Designing a nanobody against a Shinella DUF982 protein

The site on this DUF982 domain-containing protein from Shinella poses a mixed chemical problem. Hydrophobic side chains on its helices lie among acidic and basic residues, so a binder must cover nonpolar surface while accommodating charges of both signs.

Target sequence: MKRGQWSEPVTFETQRHGQYRTIASAEEAAGVLIGQWPREDGKALRKACKACLDALEGLGDAETARRAFLRAADEAKVYTCDRDEMPTVRPGED

Starting nanobody sequence: QVQLVESGGGLVQAGGSLTLSCVASGRNVNRYIIGWFRQAPGKEREFVAAIYLLVGKTNYADSVKGRFTISRDDAKNTVYLQMNSLKPEETAVYYCAAARRFYLHFRASNFQYWGQGTQVTVSS

Structure prediction before any mutation:
């Protein structure tokens, strides 16, 4: 059983331009926020990290962690999108 | 990268208390998990306690919960391990370690940066 599973996934652009990742749990979100985040600090970042860790310990709601992740992404100017709307890669545009 | 320097080890009688310090320096130290590990002769390094510096969330090994407290000061550059009610089997070299990655379980192999270690000896 995945810890802190979300009903809807989140797709976001990683620090490599044009590269996207989809996550669906507080566990995955904690990994991104702690290890792969472009901001070093921030109010939304702190709240998201706490919400994710709380969800993993049964002290908080998984969907609260999802919303906090989205606010942290907004704060960090990390692009989020619907998976069905991911940019199309044209031939020769690597 | 992070540099870690431990201090505060020494000899203490069983049932006694000791506080270890870990000075962490480097760029963006707040984004690290700081952990304490210990290693008795002939054994592997064992997780003791950790703190997520950005948010202050703590984790403890079951064997020390309620007796040990991990904390940090306001400057965010020093992490403490307060050890109370010490037992002779807790005699070991205690290491401070740092990681920039999230884990559900804290293992020594998951930490990239290590201090030199400080000896704690608990006599009967």
């Amino acid at each position: 059983m995945k810890r802190g599973q979300w009903s809807e996934p989140v797709t976001f652009e990683t620090q490599r331009h044009g590269q996207y990742r989809t996550i669906a749990s507080a566990e995955e979100a904690a990994g991104v926020l702690i290890g792969q985040w472009p901001r070093e600090d921030g109010k939304a970042l702190r709240k998201a990290c706490k919400a994710c860790l709380d969800a993993l310990e049964g002290l908080g709601d998984a969907e609260t962690a999802r919303r906090a992740f989205l606010r942290a992404a907004d704060e960090a100017k990390v692009y989020t999108c619907d998976r069905d709307e991911m940019p199309t890669v044209r031939p020769g545009e690597d | 990268q992070v540099q870690l320097v431990e201090s505060g080890g020494g000899l203490v009688q069983a049932g006694g208390s000791l506080t270890l310090s870990c000075v962490a320096s480097g760029r963006n130290v707040n984004r690290y998990i700081i952990g304490w590990f210990r290693q008795a002769p002939g054994k592997e390094r064992e997780f003791v306690a950790a703190i997520y510096l950005l948010v202050g969330k703590t984790n403890y090994a079951d064997s020390v919960k309620g007796r040990f407290t991990i904390s940090r000061d306001d400057a965010k550059n020093t992490v403490y391990l307060q050890m109370n009610s010490l037992k002779p089997e807790e005699t070991a070299v205690y290491y401070c370690a740092a990681a920039r990655r999230f884990y559900l379980h804290f293992r020594a192999s998951n930490f990239q940066y290590w201090g030199q270690g400080t000896q704690v000896t608990v006599s009967s």

All structures and binding outcomes here are predicted by computation, not measured in a laboratory. Residues are numbered sequentially along each chain, without an antibody numbering scheme. Every round makes substitutions in the best design so far, initially the starting nanobody.

1. Q: What does Y52P in CDR2 do? A: Predicted affinity decreases sharply. Binder Y52 rests against target I34 and L53, whereas the proline variant has no reliable bound pose. Proline removes the aromatic ring and restricts the backbone, and either change could be responsible.

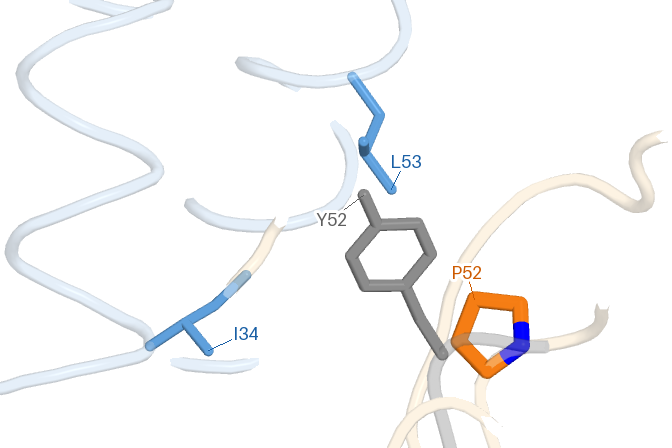
Y52P is shown near target I34 and L53, with the old side chain gray, the new one orange and target residues blue. Each close-up shows one of several predicted models, with close polar atoms joined by dashes; the discussion ignores those that don't recur across predictions.

2. Q: How does N28K in CDR1 fare? A: The modelled interaction is essentially unchanged. Lysine keeps the asparagine's contact with target E40 and adds a salt bridge to it, perhaps gaining only enough to offset the cost of displacing water. The substitution is not kept.

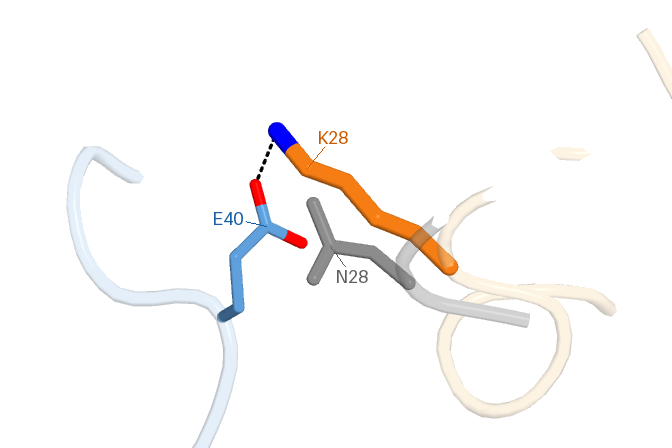
N28K is shown beside target E40.

3. Q: What follows from L54D in CDR2? A: The modelled interaction gets much weaker. Binder L54 lies against target L45 and R46, with a backbone hydrogen bond to R46. Aspartate might seem a good partner for that arginine, but no convincing complex emerges, suggesting that nonpolar contact matters more here.

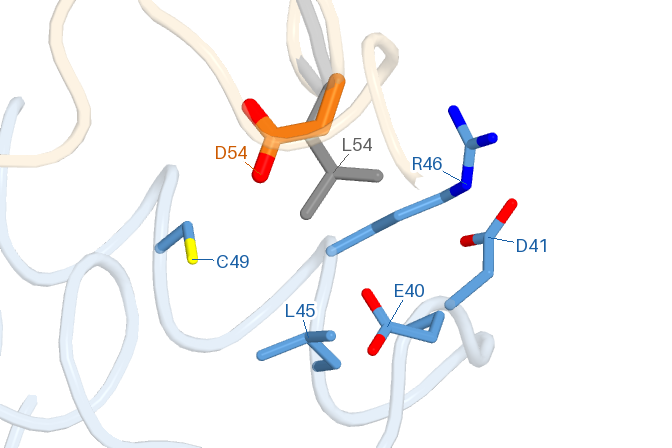
L54D is shown with target D41, L45, R46 and C49.

4. Q: What happens with R100Y in CDR3? A: It underperforms badly in silico. Binder R100 hydrogen-bonds to the backbone of target I34 and forms a salt bridge with target E40. Tyrosine lacks the charge and the multiple hydrogen-bond donors, which may explain why the variant cannot be placed reliably.

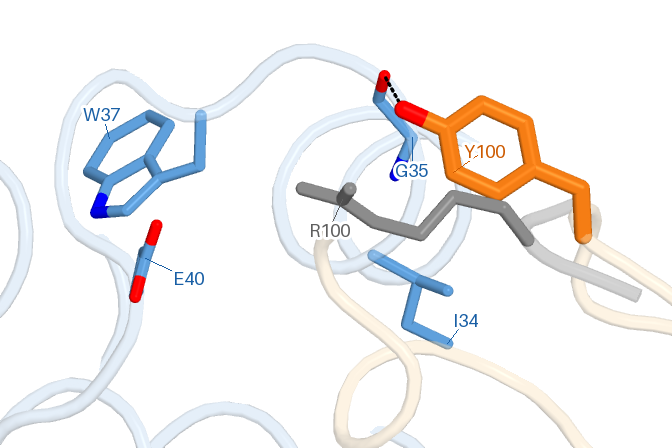
R100Y appears with target I34, G35, W37 and E40.

5. Q: How do R100L and F102K in CDR3 fare together? A: Predicted affinity decreases steeply, and no dependable pose remains. Leucine cannot make the polar contacts of binder R100, while lysine puts a charge where binder F102 covers target A30, G31, I34, L53 and L56. Either could be costly.

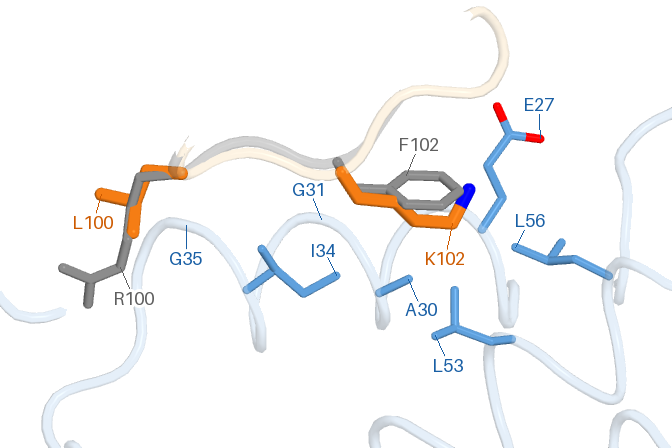
R100L and F102K appear with target A30, I34, G35, L53 and L56.

6. Q: What is the effect of R31E in CDR1? A: The modelled interaction gets far weaker. Binder R31 hydrogen-bonds to the target backbone at L33 and R39 and pairs with target E40. Glutamate yields no credible pose, plausibly because it cannot donate those bonds and repels E40.

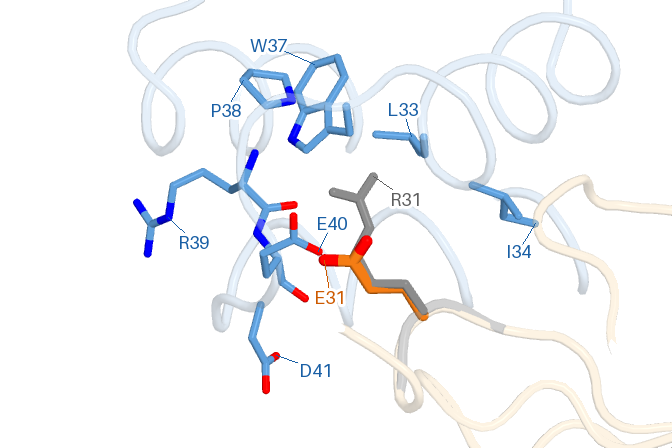
R31E is drawn with target L33, R39 and E40.

7. Q: What does V55W in CDR2 do? A: The variant underperforms heavily in silico. Binder V55 sits against target R46, but with tryptophan the binding arrangement becomes uncertain. The large indole ring probably does not fit beside this helix.

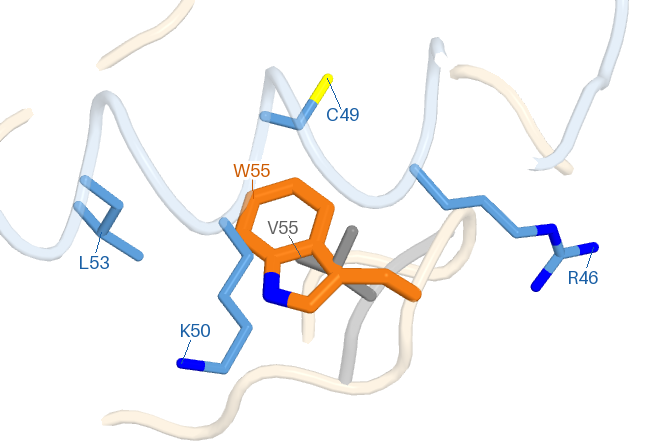
V55W is drawn with target R46, C49, K50 and L53.

8. Q: What comes of N28E in CDR1 with L54V in CDR2? A: Predicted affinity decreases greatly, with no trustworthy pose. Glutamate brings a like charge to where binder N28 touches target E40, and valine may fall short of the leucine's partners, target L45 and R46. The two effects cannot be separated.

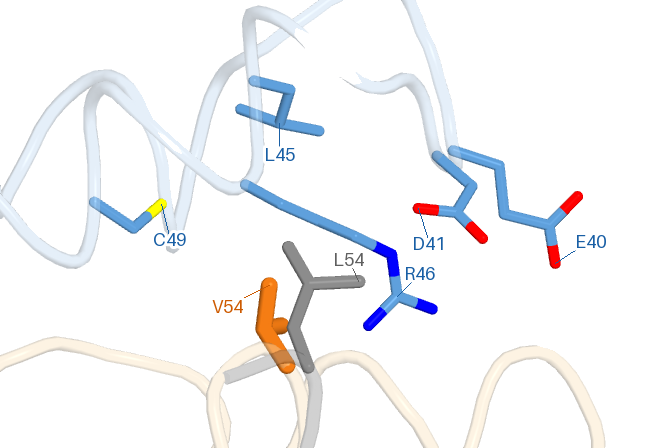
L54V is shown with target L45, R46 and C49.

9. Q: How does R31P in CDR1 fare? A: It underperforms by a wide margin in silico, leaving no well-defined complex. Proline cannot reproduce the arginine's bonds to target L33, R39 and E40, and it may also distort the loop.

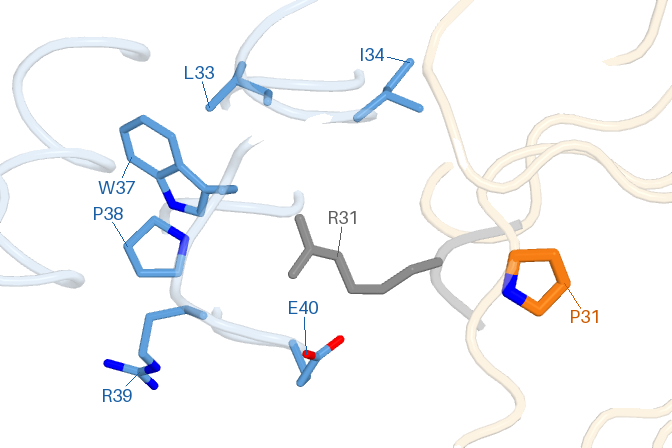
R31P appears with target L33, R39 and E40.

10. Q: What happens with F102L in CDR3? A: Predicted affinity increases. Leucine retains target A30, I34 and L53 as partners and trades G31 and L56 for C49 and C52, suggesting that a smaller, branched side chain fits better between the helices. Binder R31 also exchanges its salt bridge with target E40 for a hydrogen bond to that residue's backbone. F102L is carried forward.

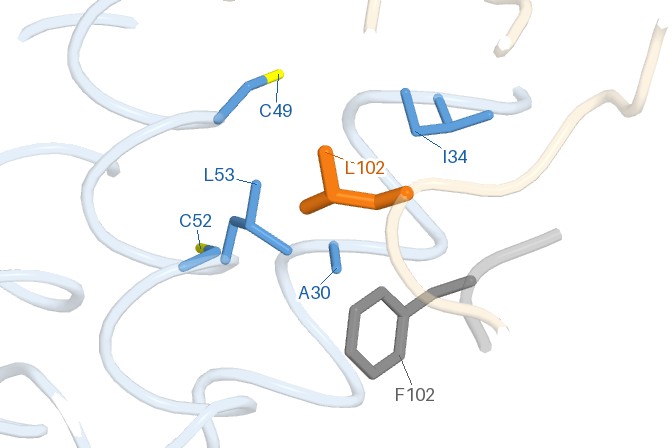
F102L is shown among target A30, I34, C49, C52 and L53.

11. Q: What follows from R31V in CDR1? A: The modelled interaction gets much weaker, and no reliable pose is found. Binder R31 now bonds to the target backbone at L33, R39 and E40, which valine's side chain cannot do. Like the glutamate and proline results, this points to a need for a long hydrogen-bond donor.

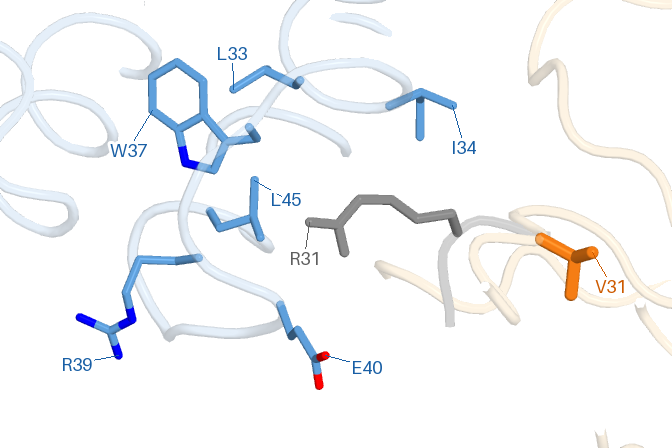
R31V is drawn with target L33, I34, R39 and E40.

12. Q: How do N28L in CDR1 and V55A in CDR2 fare together? A: The pair underperforms severely in silico. Leucine contacts target E40, which the asparagine only grazes, and alanine keeps the valine's contacts with target C49 and K50. Binder R31, however, loses its bonds to the target backbone at L33 and E40 while gaining one at W37. That shift may contribute, but neither substitution can be singled out.

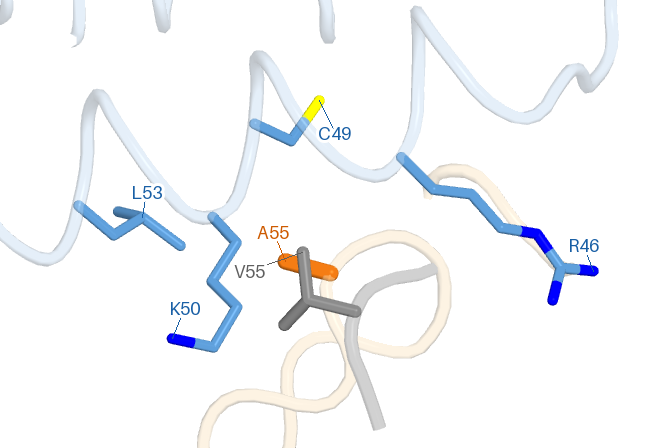
V55A appears with target R46, C49, K50 and L53.

13. Q: What does L54F in CDR2 do? A: Predicted affinity decreases. Phenylalanine keeps the leucine's contacts with target L45, R46 and C49, reaches target D41 and adds a backbone hydrogen bond to R46. These contacts do not explain the decline.

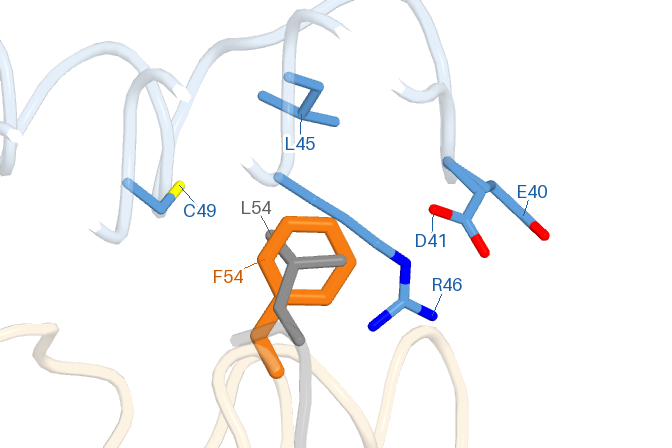
L54F is shown with target D41, L45, R46 and C49.

14. Q: What is the effect of V55I in CDR2? A: The modelled interaction gets stronger. Isoleucine touches target C49 and K50, as valine does, and also reaches target R46. Its extra carbon probably fills space that is too tight for tryptophan. V55I joins the best design so far.

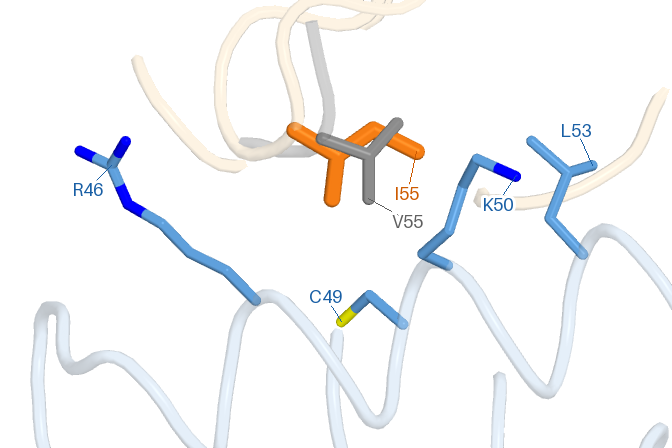
V55I is drawn with target R46, C49, K50 and L53.

15. Q: What comes of K57T in CDR2 with L102F in CDR3? A: Predicted affinity decreases sharply. Threonine stays against target L53 but loses the lysine's salt bridge to target E57, while phenylalanine gives up target C49 and C52 and regains L56. Round 10 suggests that the reversal at binder position 102 contributes, and the lost charge may add to the cost.

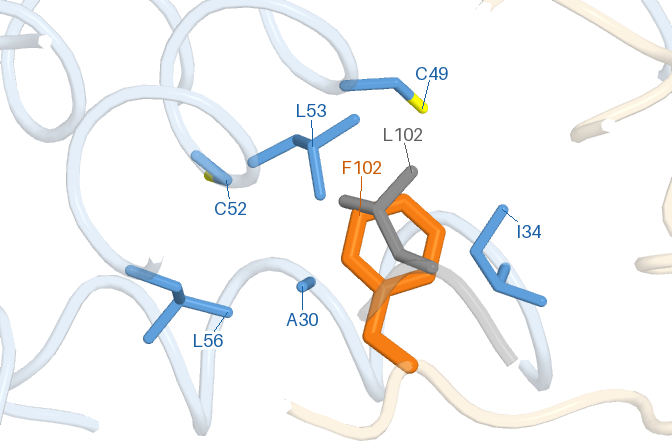
L102F appears with target A30, I34, C49, C52, L53 and L56.

16. Q: How do Y52R and K57R in CDR2 fare together? A: The variant outperforms the best design so far in silico. Both positions still touch target L53, and binder R57 forms salt bridges with target D54 and E57, where lysine reaches only E57. The broader guanidinium group may explain the gain, although neither substitution is tested alone. Both are carried forward.

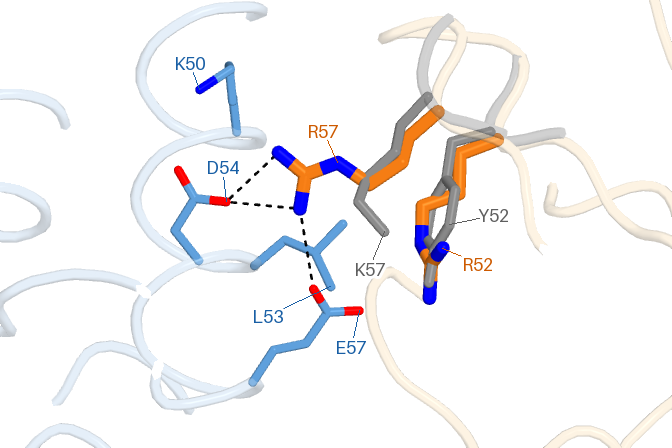
Y52R and K57R are shown with target K50, L53, D54 and E57.

17. Q: What happens with R52K in CDR2 and R100Y in CDR3? A: The modelled interaction gets far weaker, with no dependable pose. Binder R52 lies on target L53, and binder R100 now hydrogen-bonds to the target backbone at I34 and G35. Round 4 makes R100Y the likelier cause, but does not clear R52K.

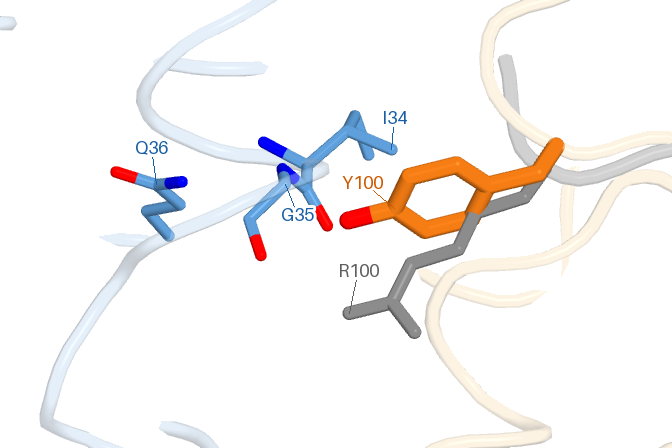
R100Y is drawn with target I34, G35 and Q36.

18. Q: What does Y103F in CDR3 do? A: Predicted affinity decreases greatly. Binder Y103 hydrogen-bonds to target R3 and nestles against target R3, L53, L56 and E57, whereas phenylalanine makes no lasting contact. Only the hydroxyl is removed, so its hydrogen bond probably holds the ring in place.

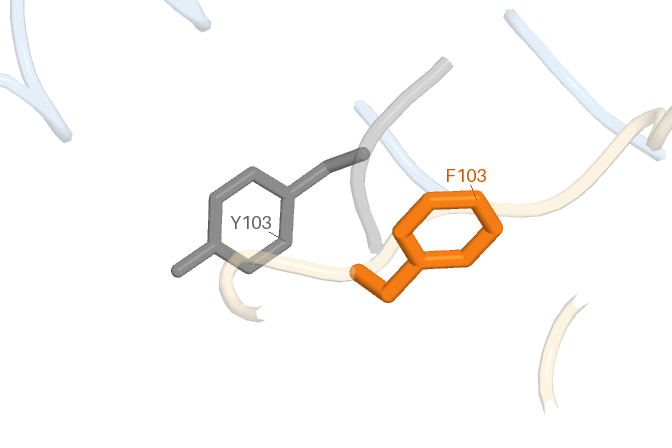
Y103F is shown with no target residue near enough to draw.

19. Q: What follows from R52Y in CDR2 with Y103N in CDR3? A: The pair underperforms in silico. Tyrosine at binder position 52 keeps the contact with target L53, but binder N103 holds none of the contacts of Y103, perhaps because it is too short. The contacts do not reveal why this loss is milder than in round 18, or how the substitutions share it.

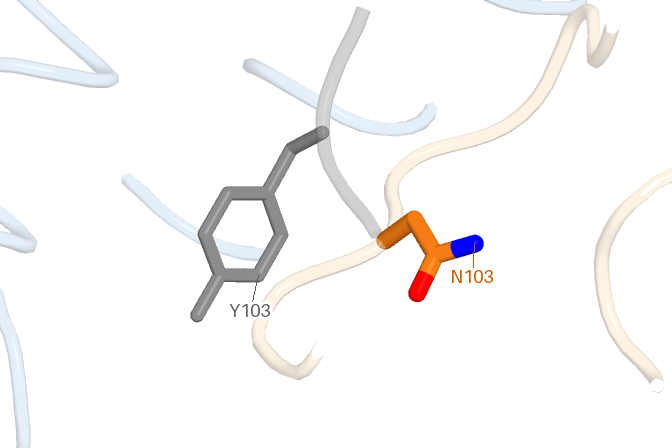
Y103N appears with no target residue within drawing range.

The best design overall comes from round 16 and carries Y52R, V55I, K57R and F102L. It far outperforms the starting nanobody in silico, and its interface is predicted with confidence.

Final sequence: QVQLVESGGGLVQAGGSLTLSCVASGRNVNRYIIGWFRQAPGKEREFVAAIRLLIGRTNYADSVKGRFTISRDDAKNTVYLQMNSLKPEETAVYYCAAARRLYLHFRASNFQYWGQGTQVTVSS

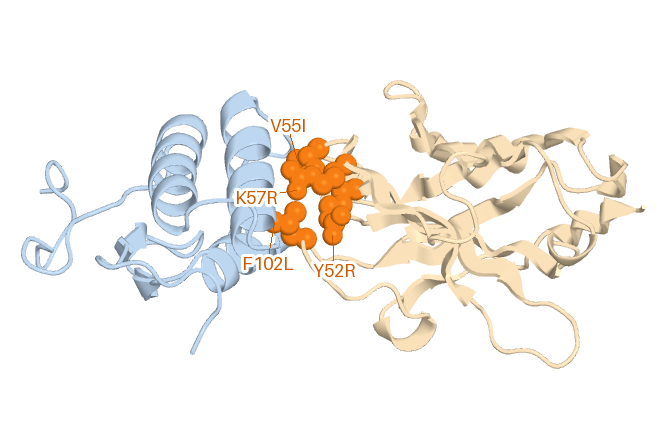
The whole final complex shows the target in pale blue and the binder in pale orange, with side chains that differ from the start as orange spheres.

The predictions favor a binder with a compact aliphatic center. Binder L102 sits among target A30, I34, C49, C52 and L53, while binder L54 and I55 cover the helix from target L45 to K50. Medium-sized, branched side chains suit all three positions better than the aromatic rings tried there.

Around that center, the predictions favor long polar side chains. Binder R31 and R100 donate hydrogen bonds to the target backbone, and binder Y103 appears to need its hydroxyl to engage target R3. Arginines at binder positions 52 and 57 are favored as a pair, both lying on target L53, with R57 bridging target D54 and E57.

The predictions argue against replacing binder R31, R100 or Y103, and against proline at binder position 52, aspartate at 54 or tryptophan at 55. They also caution against trusting added contacts alone, since N28K and L54F each gain some without increasing predicted affinity.